# Fitting a nanobody to the UPF0102 protein DFP95_101502

Our target is DFP95_101502, a protein of the UPF0102 family. The site combines the face of a helix with a neighbouring strand, and the binder is a 116-residue nanobody.

Target sequence: MGEDSSYRLSPSPASAKNSRAAVGKAGEEVAAAHLLQSGYSVEARNWRCRSGEIDLIALDGTTLVVVEVRSRTNPTRFGTAVEAVTPRKCRQVRELATIYLKQRGNAPRSIRFDVVAVTFRDDGSVMEIKHIEGAF

Starting nanobody: QVQLQESGGGLVQAGGSLRLSCVASGRTLEDALNVWFRQAPGKERKFVAAIAGTVILYAESVKGRFTISRDNAKNTVHLQMNSLKPEDTAVYYCHSLALGKYNQYWGKGTQVTVSS

Here is the predicted structure of the unmutated complex.
Amino acid sequence: MGEDSSYRLSPSPASAKNSRAAVGKAGEEVAAAHLLQSGYSVEARNWRCRSGEIDLIALDGTTLVVVEVRSRTNPTRFGTAVEAVTPRKCRQVRELATIYLKQRGNAPRSIRFDVVAVTFRDDGSVMEIKHIEGAF
Amino acid sequence: QVQLQESGGGLVQAGGSLRLSCVASGRTLEDALNVWFRQAPGKERKFVAAIAGTVILYAESVKGRFTISRDNAKNTVHLQMNSLKPEDTAVYYCHSLALGKYNQYWGKGTQVTVSS
């Protein structure tokens, strides 16, 4: 009888294209484009230091916006809390932002922490972008 | 140093088409987020379209009429503009954002004028 569903579990080009790393990279690209479309300027993409990485750093006028990007494929049956960020991640991102500000040399008038959650369809197209300002 | 040069602008009647090109020197466009903006006289620059990897995004006002693409061999980003309207009249700017801090560049712009 035909091979079913067990999906063979063997690696395939499709699984490589939908890997968690590839989805994450695509989500960060979508988020950056979304910010530009929304009138932000983007100051840094994938800013790194010894303590970690910030996905995006942008300006909304005079407000410096630190953005955590969340990505997934195949939406759940109901809206999901994909935009939720754990308390540990919130603390980590805030610590990284402090390091970034020390290197920046001039203080912004304010700082905000946003989440951009990107949902992709199976074919790789963008299904939804949720931008939550002040998410943490 | 990195430079972006736009070309392909001009005067066209409504309903016509133009193809803009942005050629980069000093840095590849392949790994960057590449964006077209436009600015009408006296207005703020507005987003038109973006391409990064396989990700493409359009402003709602141009969706279905404009197509952004990248030719990595020529280090060039294109904007194919069809069904042009007088409202599309603007200076069109190429913008490129590489990964990291302060790795962003602007072209000098190319004028597009759509007559009714």
């Amino acid at each position: 009888m035909g091979e079913d569903s067990s999906y063979r579990l063997s690696p395939s080009p499709a699984s490589a294209k939908n890997s968690r790393a590839a989805v994450g990279k695509a989500g960060e690209e979508v988020a950056a484009a979304h910010l530009l479309q929304s009138g932000y300027s983007v100051e840094a993409r994938n800013w790194r230091c010894r303590s970690g990485e910030i996905d995006l750093i942008a300006l909304d006028g005079t407000t410096l916006v630190v953005v955590e990007v969340r990505s997934r494929t195949n939406p759940t049956r109901f809206g999901t809390a994909v935009e939720a960020v754990t308390p540990r991640k919130c603390r980590q991102v805030r610590e990284l932002a402090t390091i970034y500000l020390k290197q920046r040399g001039n203080a912004p008038r304010s700082i905000r922490f946003d989440v951009v959650a990107v949902t992709f369809r199976d074919d790789g197209s963008v299904m939804e972008i949720k931008h939550i300002e002040g998410a943490f | 140093q990195v430079q972006l040069q736009e070309s392909g602008g001009g005067l066209v009647q409504a309903g016509g088409s133009l193809r803009l090109s942005c050629v980069a020197s000093g840095r590849t466009l392949e790994d960057a987020l590449n964006v077209w903006f436009r600015q009408a006289p006296g207005k703020e620059r507005k987003f038109v379209a973006a391409i990064a990897g396989t990700v493409i995004l359009y402003a709602e006002s141009v969706k279905g009429r404009f197509t952004i693409s990248r030719d990595n061999a020529k280090n060039t980003v294109h904007l194919q503009m069809n069904s042009l309207k007088p409202e599309d009249t603007a200076v069109y700017y190429c913008h490129s954002l590489a990964l990291g801090k302060y790795n962003q560049y602007w072209g000098k712009g190319t004028q597009v004028t759509v007559s009714s």

All structures and binding outcomes here are computed, not measured. Residues are numbered sequentially along each chain, without an antibody numbering scheme. Every replacement is in the binder, and each design is built from the running best and compared with it.

## CDR3 and CDR1 against the strand and helix

Problem: G100 in CDR3 makes a backbone-to-backbone hydrogen bond with target R45. Would a G100D design be expected to lose grip?

Solution: Yes, its predicted grip loosens greatly, and no reliable pose emerges. This backbone pairing may depend on glycine's flexibility or small size. We keep the starting design.

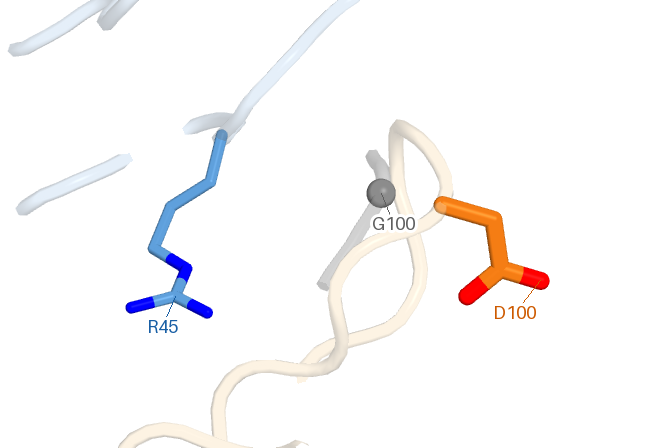
G100D beside target R45, with the old side chain gray, the new one orange and target residues blue. Dashes in these pictures mark polar contacts in a single prediction; the discussion ignores those that don't recur across predictions.

Problem: V35 in CDR1 only grazes target L36. True or false: V35W costs predicted binding.

Solution: True, much of it is lost, and the binder's placement becomes uncertain. Tryptophan may be too bulky here, so V35 stays.

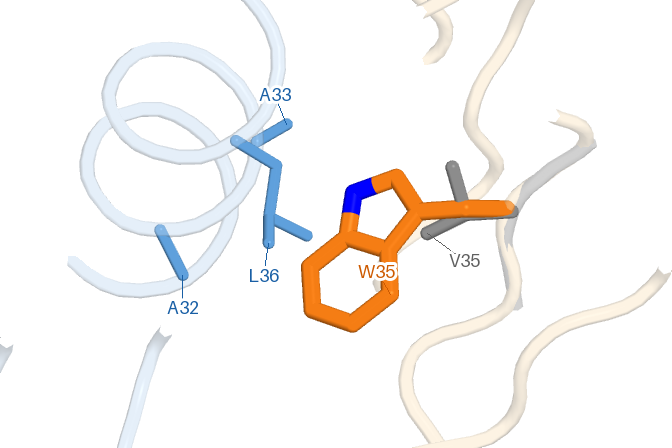
V35W, laid onto the earlier design's pose, with target A32, A33 and L36.

Problem: L97 in CDR3 rests against target V42 and makes a backbone hydrogen bond to target R45. Does L97M hurt binding?

Solution: Yes, predicted binding suffers, and we keep leucine. There is no dependable pose to inspect, but a flexible, unbranched side chain may fit this patch less well.

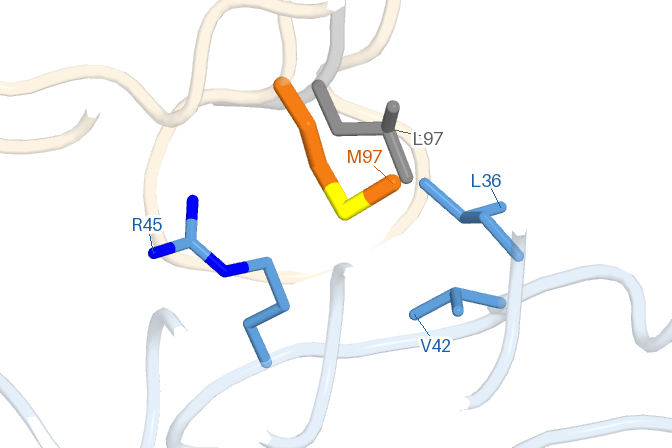
L97M with target L36, V42 and R45.

Problem: K101 in CDR3 lies against target W47 and Y100. Is K101Y enhancing, neutral or detrimental to predicted affinity?

Solution: Enhancing, and this design becomes the running best. Y101 retains the contact with target Y100, though not W47. Binder L99 now also meets target N46, and binder Q104 hydrogen-bonds to the backbone of target V42. The ring may suit its aromatic neighbour and help settle the loop.

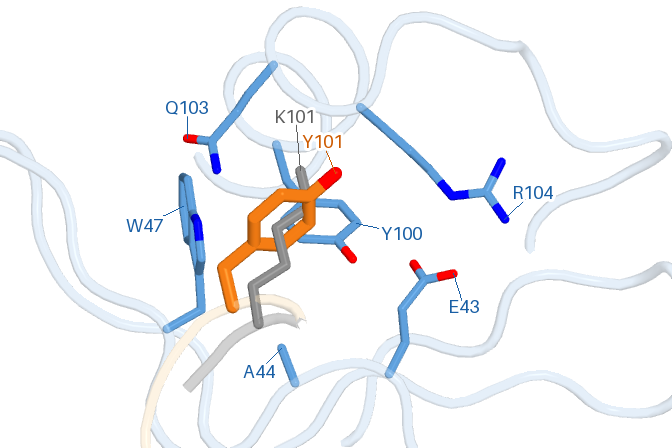
K101Y with target W47, Y100, Q103 and R104.

## CDR2 and its neighbours along the helix

Problem: Y58 in CDR2 makes a backbone hydrogen bond to target Q37, while binder L97 contacts target V42 and R45. Which way does affinity move with Y58L plus L97W?

Solution: Sharply downward in the prediction, with no trustworthy pose. This design alone cannot tell us which replacement is responsible, and neither is kept.

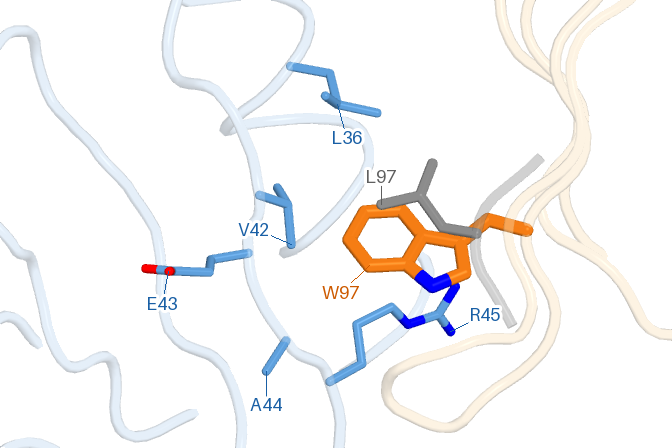
L97W with target L36 and V42 through R45.

Problem: L57 in CDR2 nestles against target Y7, A33 and Q37. What happens to binding with L57S?

Solution: Predicted binding gets much weaker, and the pose is unresolved. Small, polar serine probably cannot supply leucine's nonpolar packing. L57 stays.

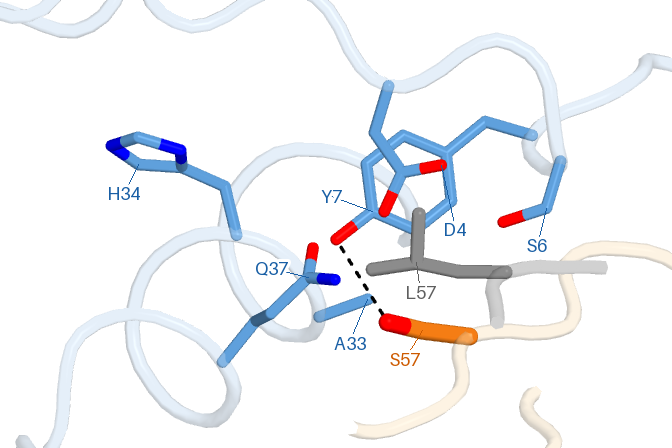
L57S with target Y7, A33, H34 and Q37.

Problem: Return to binder V35 and its light touch on target L36. Would a V35I design be expected to lose grip?

Solution: Yes, its modelled grip loosens greatly, leaving no reliable pose. Since both isoleucine and tryptophan fare badly, there may be little room beyond valine, which we keep.

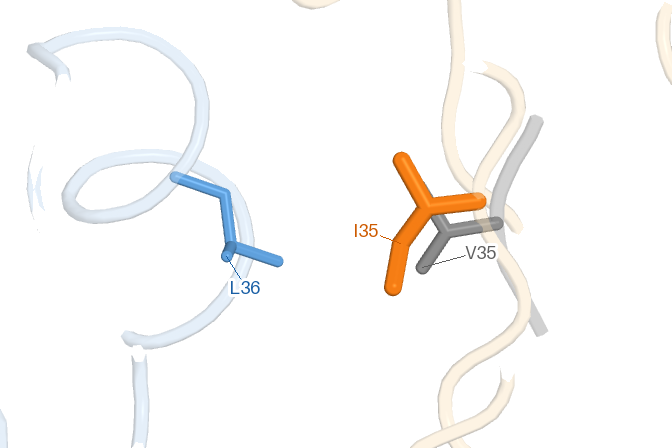
V35I with target L36.

Problem: A52 in CDR2 sits against target E29. True or false: A52K costs predicted binding.

Solution: True, the loss is large and the placement uncertain. Lysine could in principle pair with glutamate, but its length may not fit here. Alanine stays.

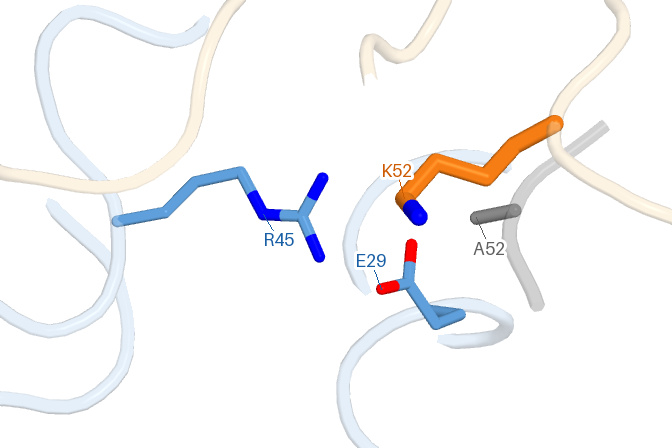
A52K with target E29 and R45.

## Around target R45 and Q37

Problem: In CDR3, L97 contacts target V42 and R45, and A98 just brushes that arginine. Does L97I with A98G hurt binding?

Solution: No, it helps predicted binding, and both replacements enter the running best. I97 keeps the backbone hydrogen bond to target R45 and fits against target L36, V42 and R45. Isoleucine's shape may suit this junction of helix and strand, though its contribution cannot be separated from glycine's.

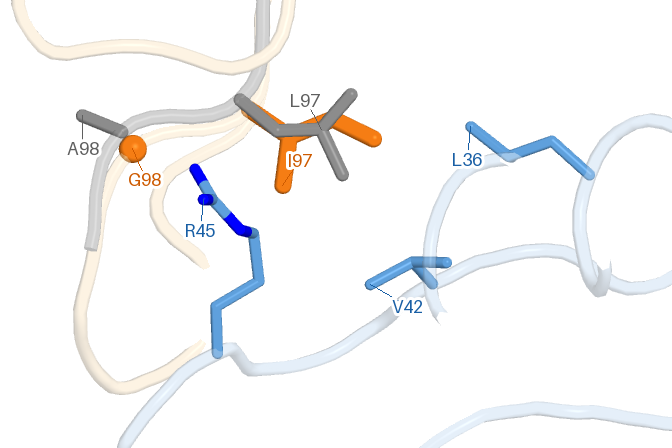
L97I and A98G with target L36, V42 and R45.

Problem: Binder G98 grazes target R45, and binder Y101 now lies against target Y100, Q103 and R104. Is G98T with Y101F enhancing, neutral or detrimental?

Solution: Strongly detrimental to predicted affinity, so neither is kept. T98 still grazes target R45, F101 adds contact with target W47, and binder Y102 gains hydrogen bonds to target E43 and R104. Binder Q104 loses its bond to target V42. These mixed changes do not readily explain so large a drop.

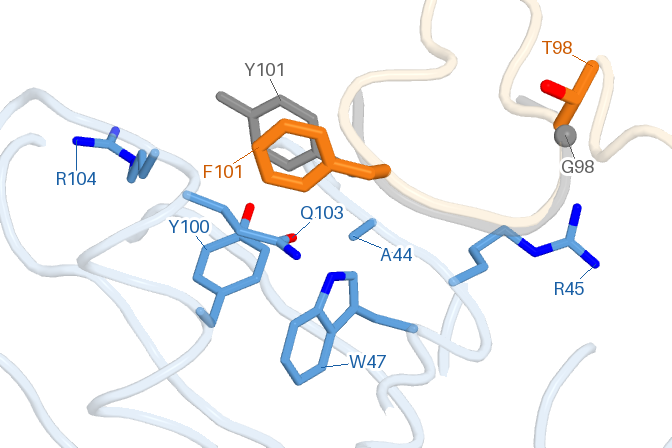
Y101F and G98T with target R45, W47, Y100, Q103 and R104.

Problem: Binder Y58 still has its backbone hydrogen bond to target Q37. Which way does affinity move with Y58L alone?

Solution: Predicted affinity stays about level, and the running best keeps Y58. L58 only skims target S5, S6 and Q37, so the bond seems dispensable. This points to L97W as the likelier cause of the earlier paired loss, perhaps through crowding.

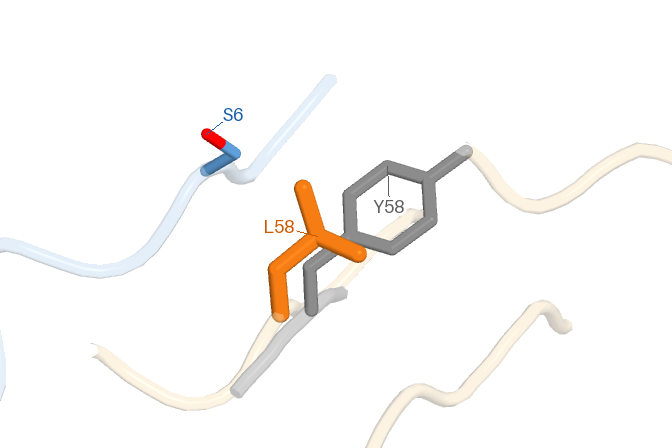
Y58L with target S6.

Problem: Binder G98 makes only glancing contact with target R45. What happens to binding with G98V?

Solution: Predicted binding gets much weaker, so glycine stays. Valine touches target R45 just as lightly, so the contacts offer no explanation. Valine and threonine both branch near the backbone and may strain the loop, which could also account for the design containing G98T.

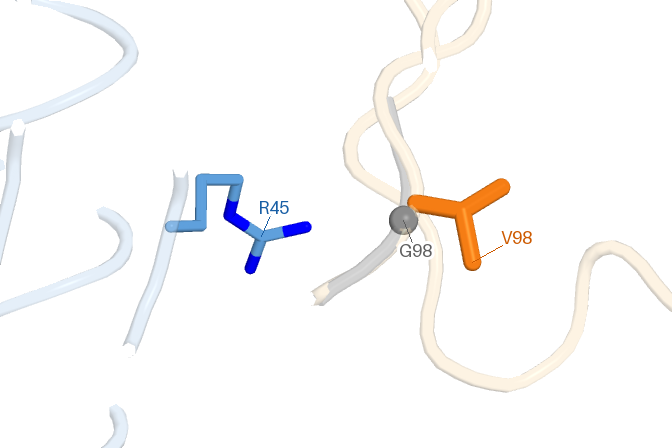
G98V with target R45.

Problem: Binder L57 rests against target Y7, A33 and Q37. Would an L57M design be expected to lose grip?

Solution: No, its predicted grip tightens, giving a new running best. M57 lies against target A33 and H34, while binder Y58 loses its bond to target Q37. Unlike serine, methionine preserves nonpolar bulk, and its flexibility may let it follow the helix better than leucine.

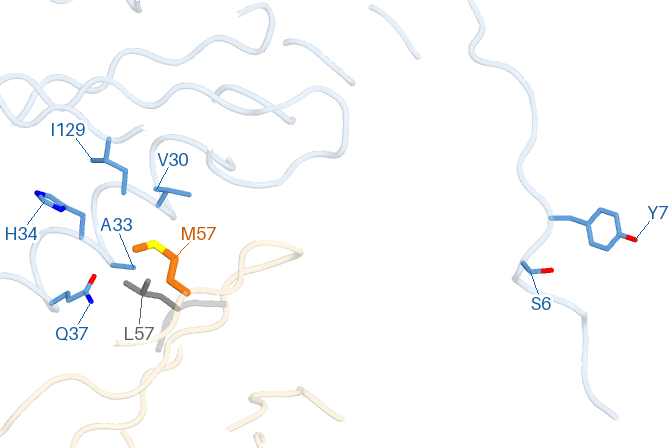
L57M with target Y7, A33, H34 and Q37.

Problem: In CDR3, G98 brushes target R45, and L99 leans on target R45 and N46. True or false: G98D with L99F costs predicted binding.

Solution: True, a great deal, and no dependable pose remains. The loss fits a preference for small residues at position 98, but phenylalanine may contribute too. Neither is kept.

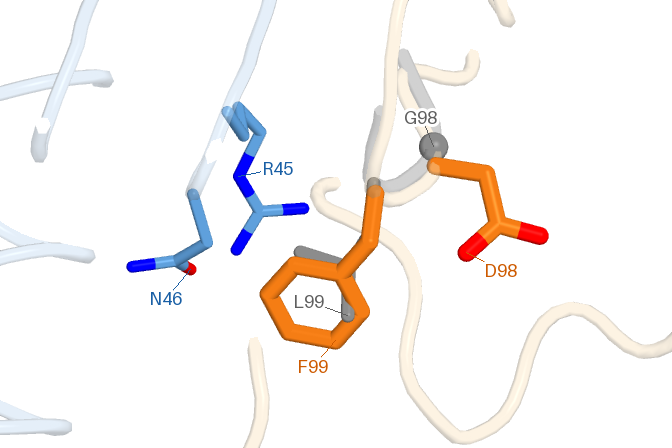
L99F and G98D with target R45 and N46.

## The helix face around target E29 and A32

Problem: In CDR2, G53 scarcely reaches target E29, and T54 has no consistent target contact. Does G53S with T54Y hurt binding?

Solution: No, it helps predicted binding, and both join the running best. Y54 spreads across target P13, A22, K25, A26 and E29. Binder S53, Y54 and V55 each make a backbone hydrogen bond to target E29. The ring's broad surface and the anchored backbone plausibly work together, although neither replacement is tested alone.

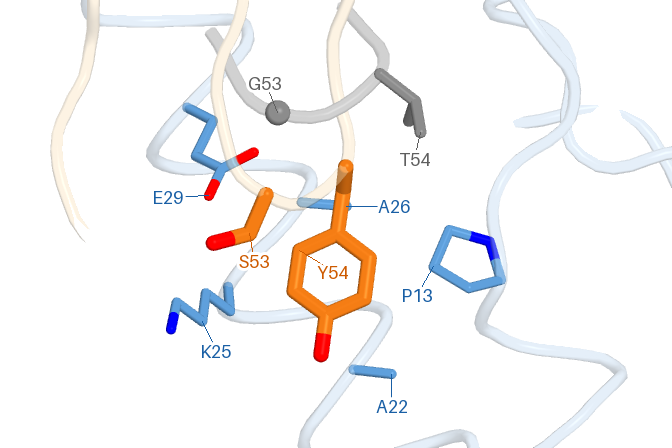
T54Y and G53S with target P13, A22, K25, A26 and E29.

Problem: L33 in CDR1 presses against target A32 and L36. Is L33G enhancing, neutral or detrimental?

Solution: Strongly detrimental to predicted affinity, so leucine stays. The binder adopts a different pose, with G33 merely brushing target T98. Removing the side chain probably takes away a hydrophobic anchor on the helix.

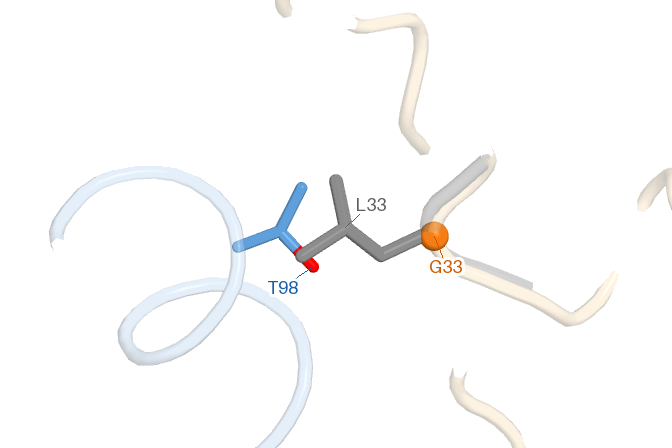
L33G with target T98, the old binder laid onto the new pose.

## The whole interface

The best design overall carries G53S, T54Y, L57M, L97I, A98G and K101Y. It is predicted to bind far better than the start, and its interface is modelled with confidence.

Final nanobody: QVQLQESGGGLVQAGGSLRLSCVASGRTLEDALNVWFRQAPGKERKFVAAIASYVIMYAESVKGRFTISRDNAKNTVHLQMNSLKPEDTAVYYCHSIGLGYYNQYWGKGTQVTVSS

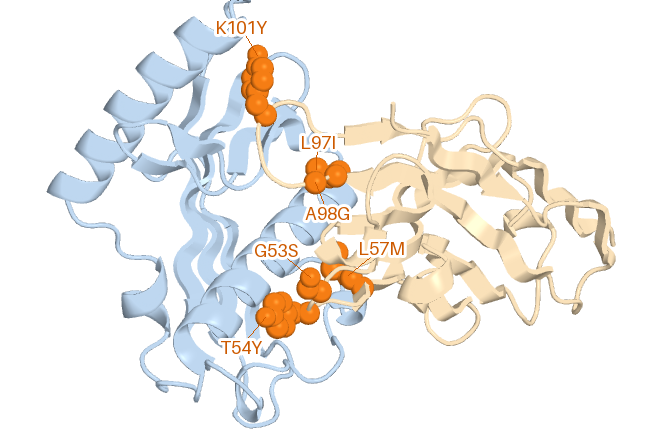
The final complex, with the target pale blue, the binder pale orange and side chains that differ from the start as orange spheres.

What does this target want? Along the helix, the predictions favor nonpolar cover. Binder L33, I97 and framework F37 and F47 gather around target L36, while binder M57 meets target Y7, L9, A33 and Q37 in the final model. They also favor the S53 and Y54 pairing in CDR2, with an aromatic ring on the helix and backbone hydrogen bonds to target E29.

Along the strand, they favor a CDR3 that pairs backbone to backbone, binder G100 with target R45 and binder Y102 with target E43. That loop fares best with isoleucine at 97, glycine at 98 and a tyrosine at 101 against target Y100.

The predictions argue against enlarging binder V35, putting lysine at 52 or aspartate at 100, and shrinking 33 to glycine or 57 to serine. They also disfavor methionine, and probably tryptophan, at 97, and branched side chains at 98. As positions 35 and 98 show, a residue that hardly touches the target may still leave little freedom for change.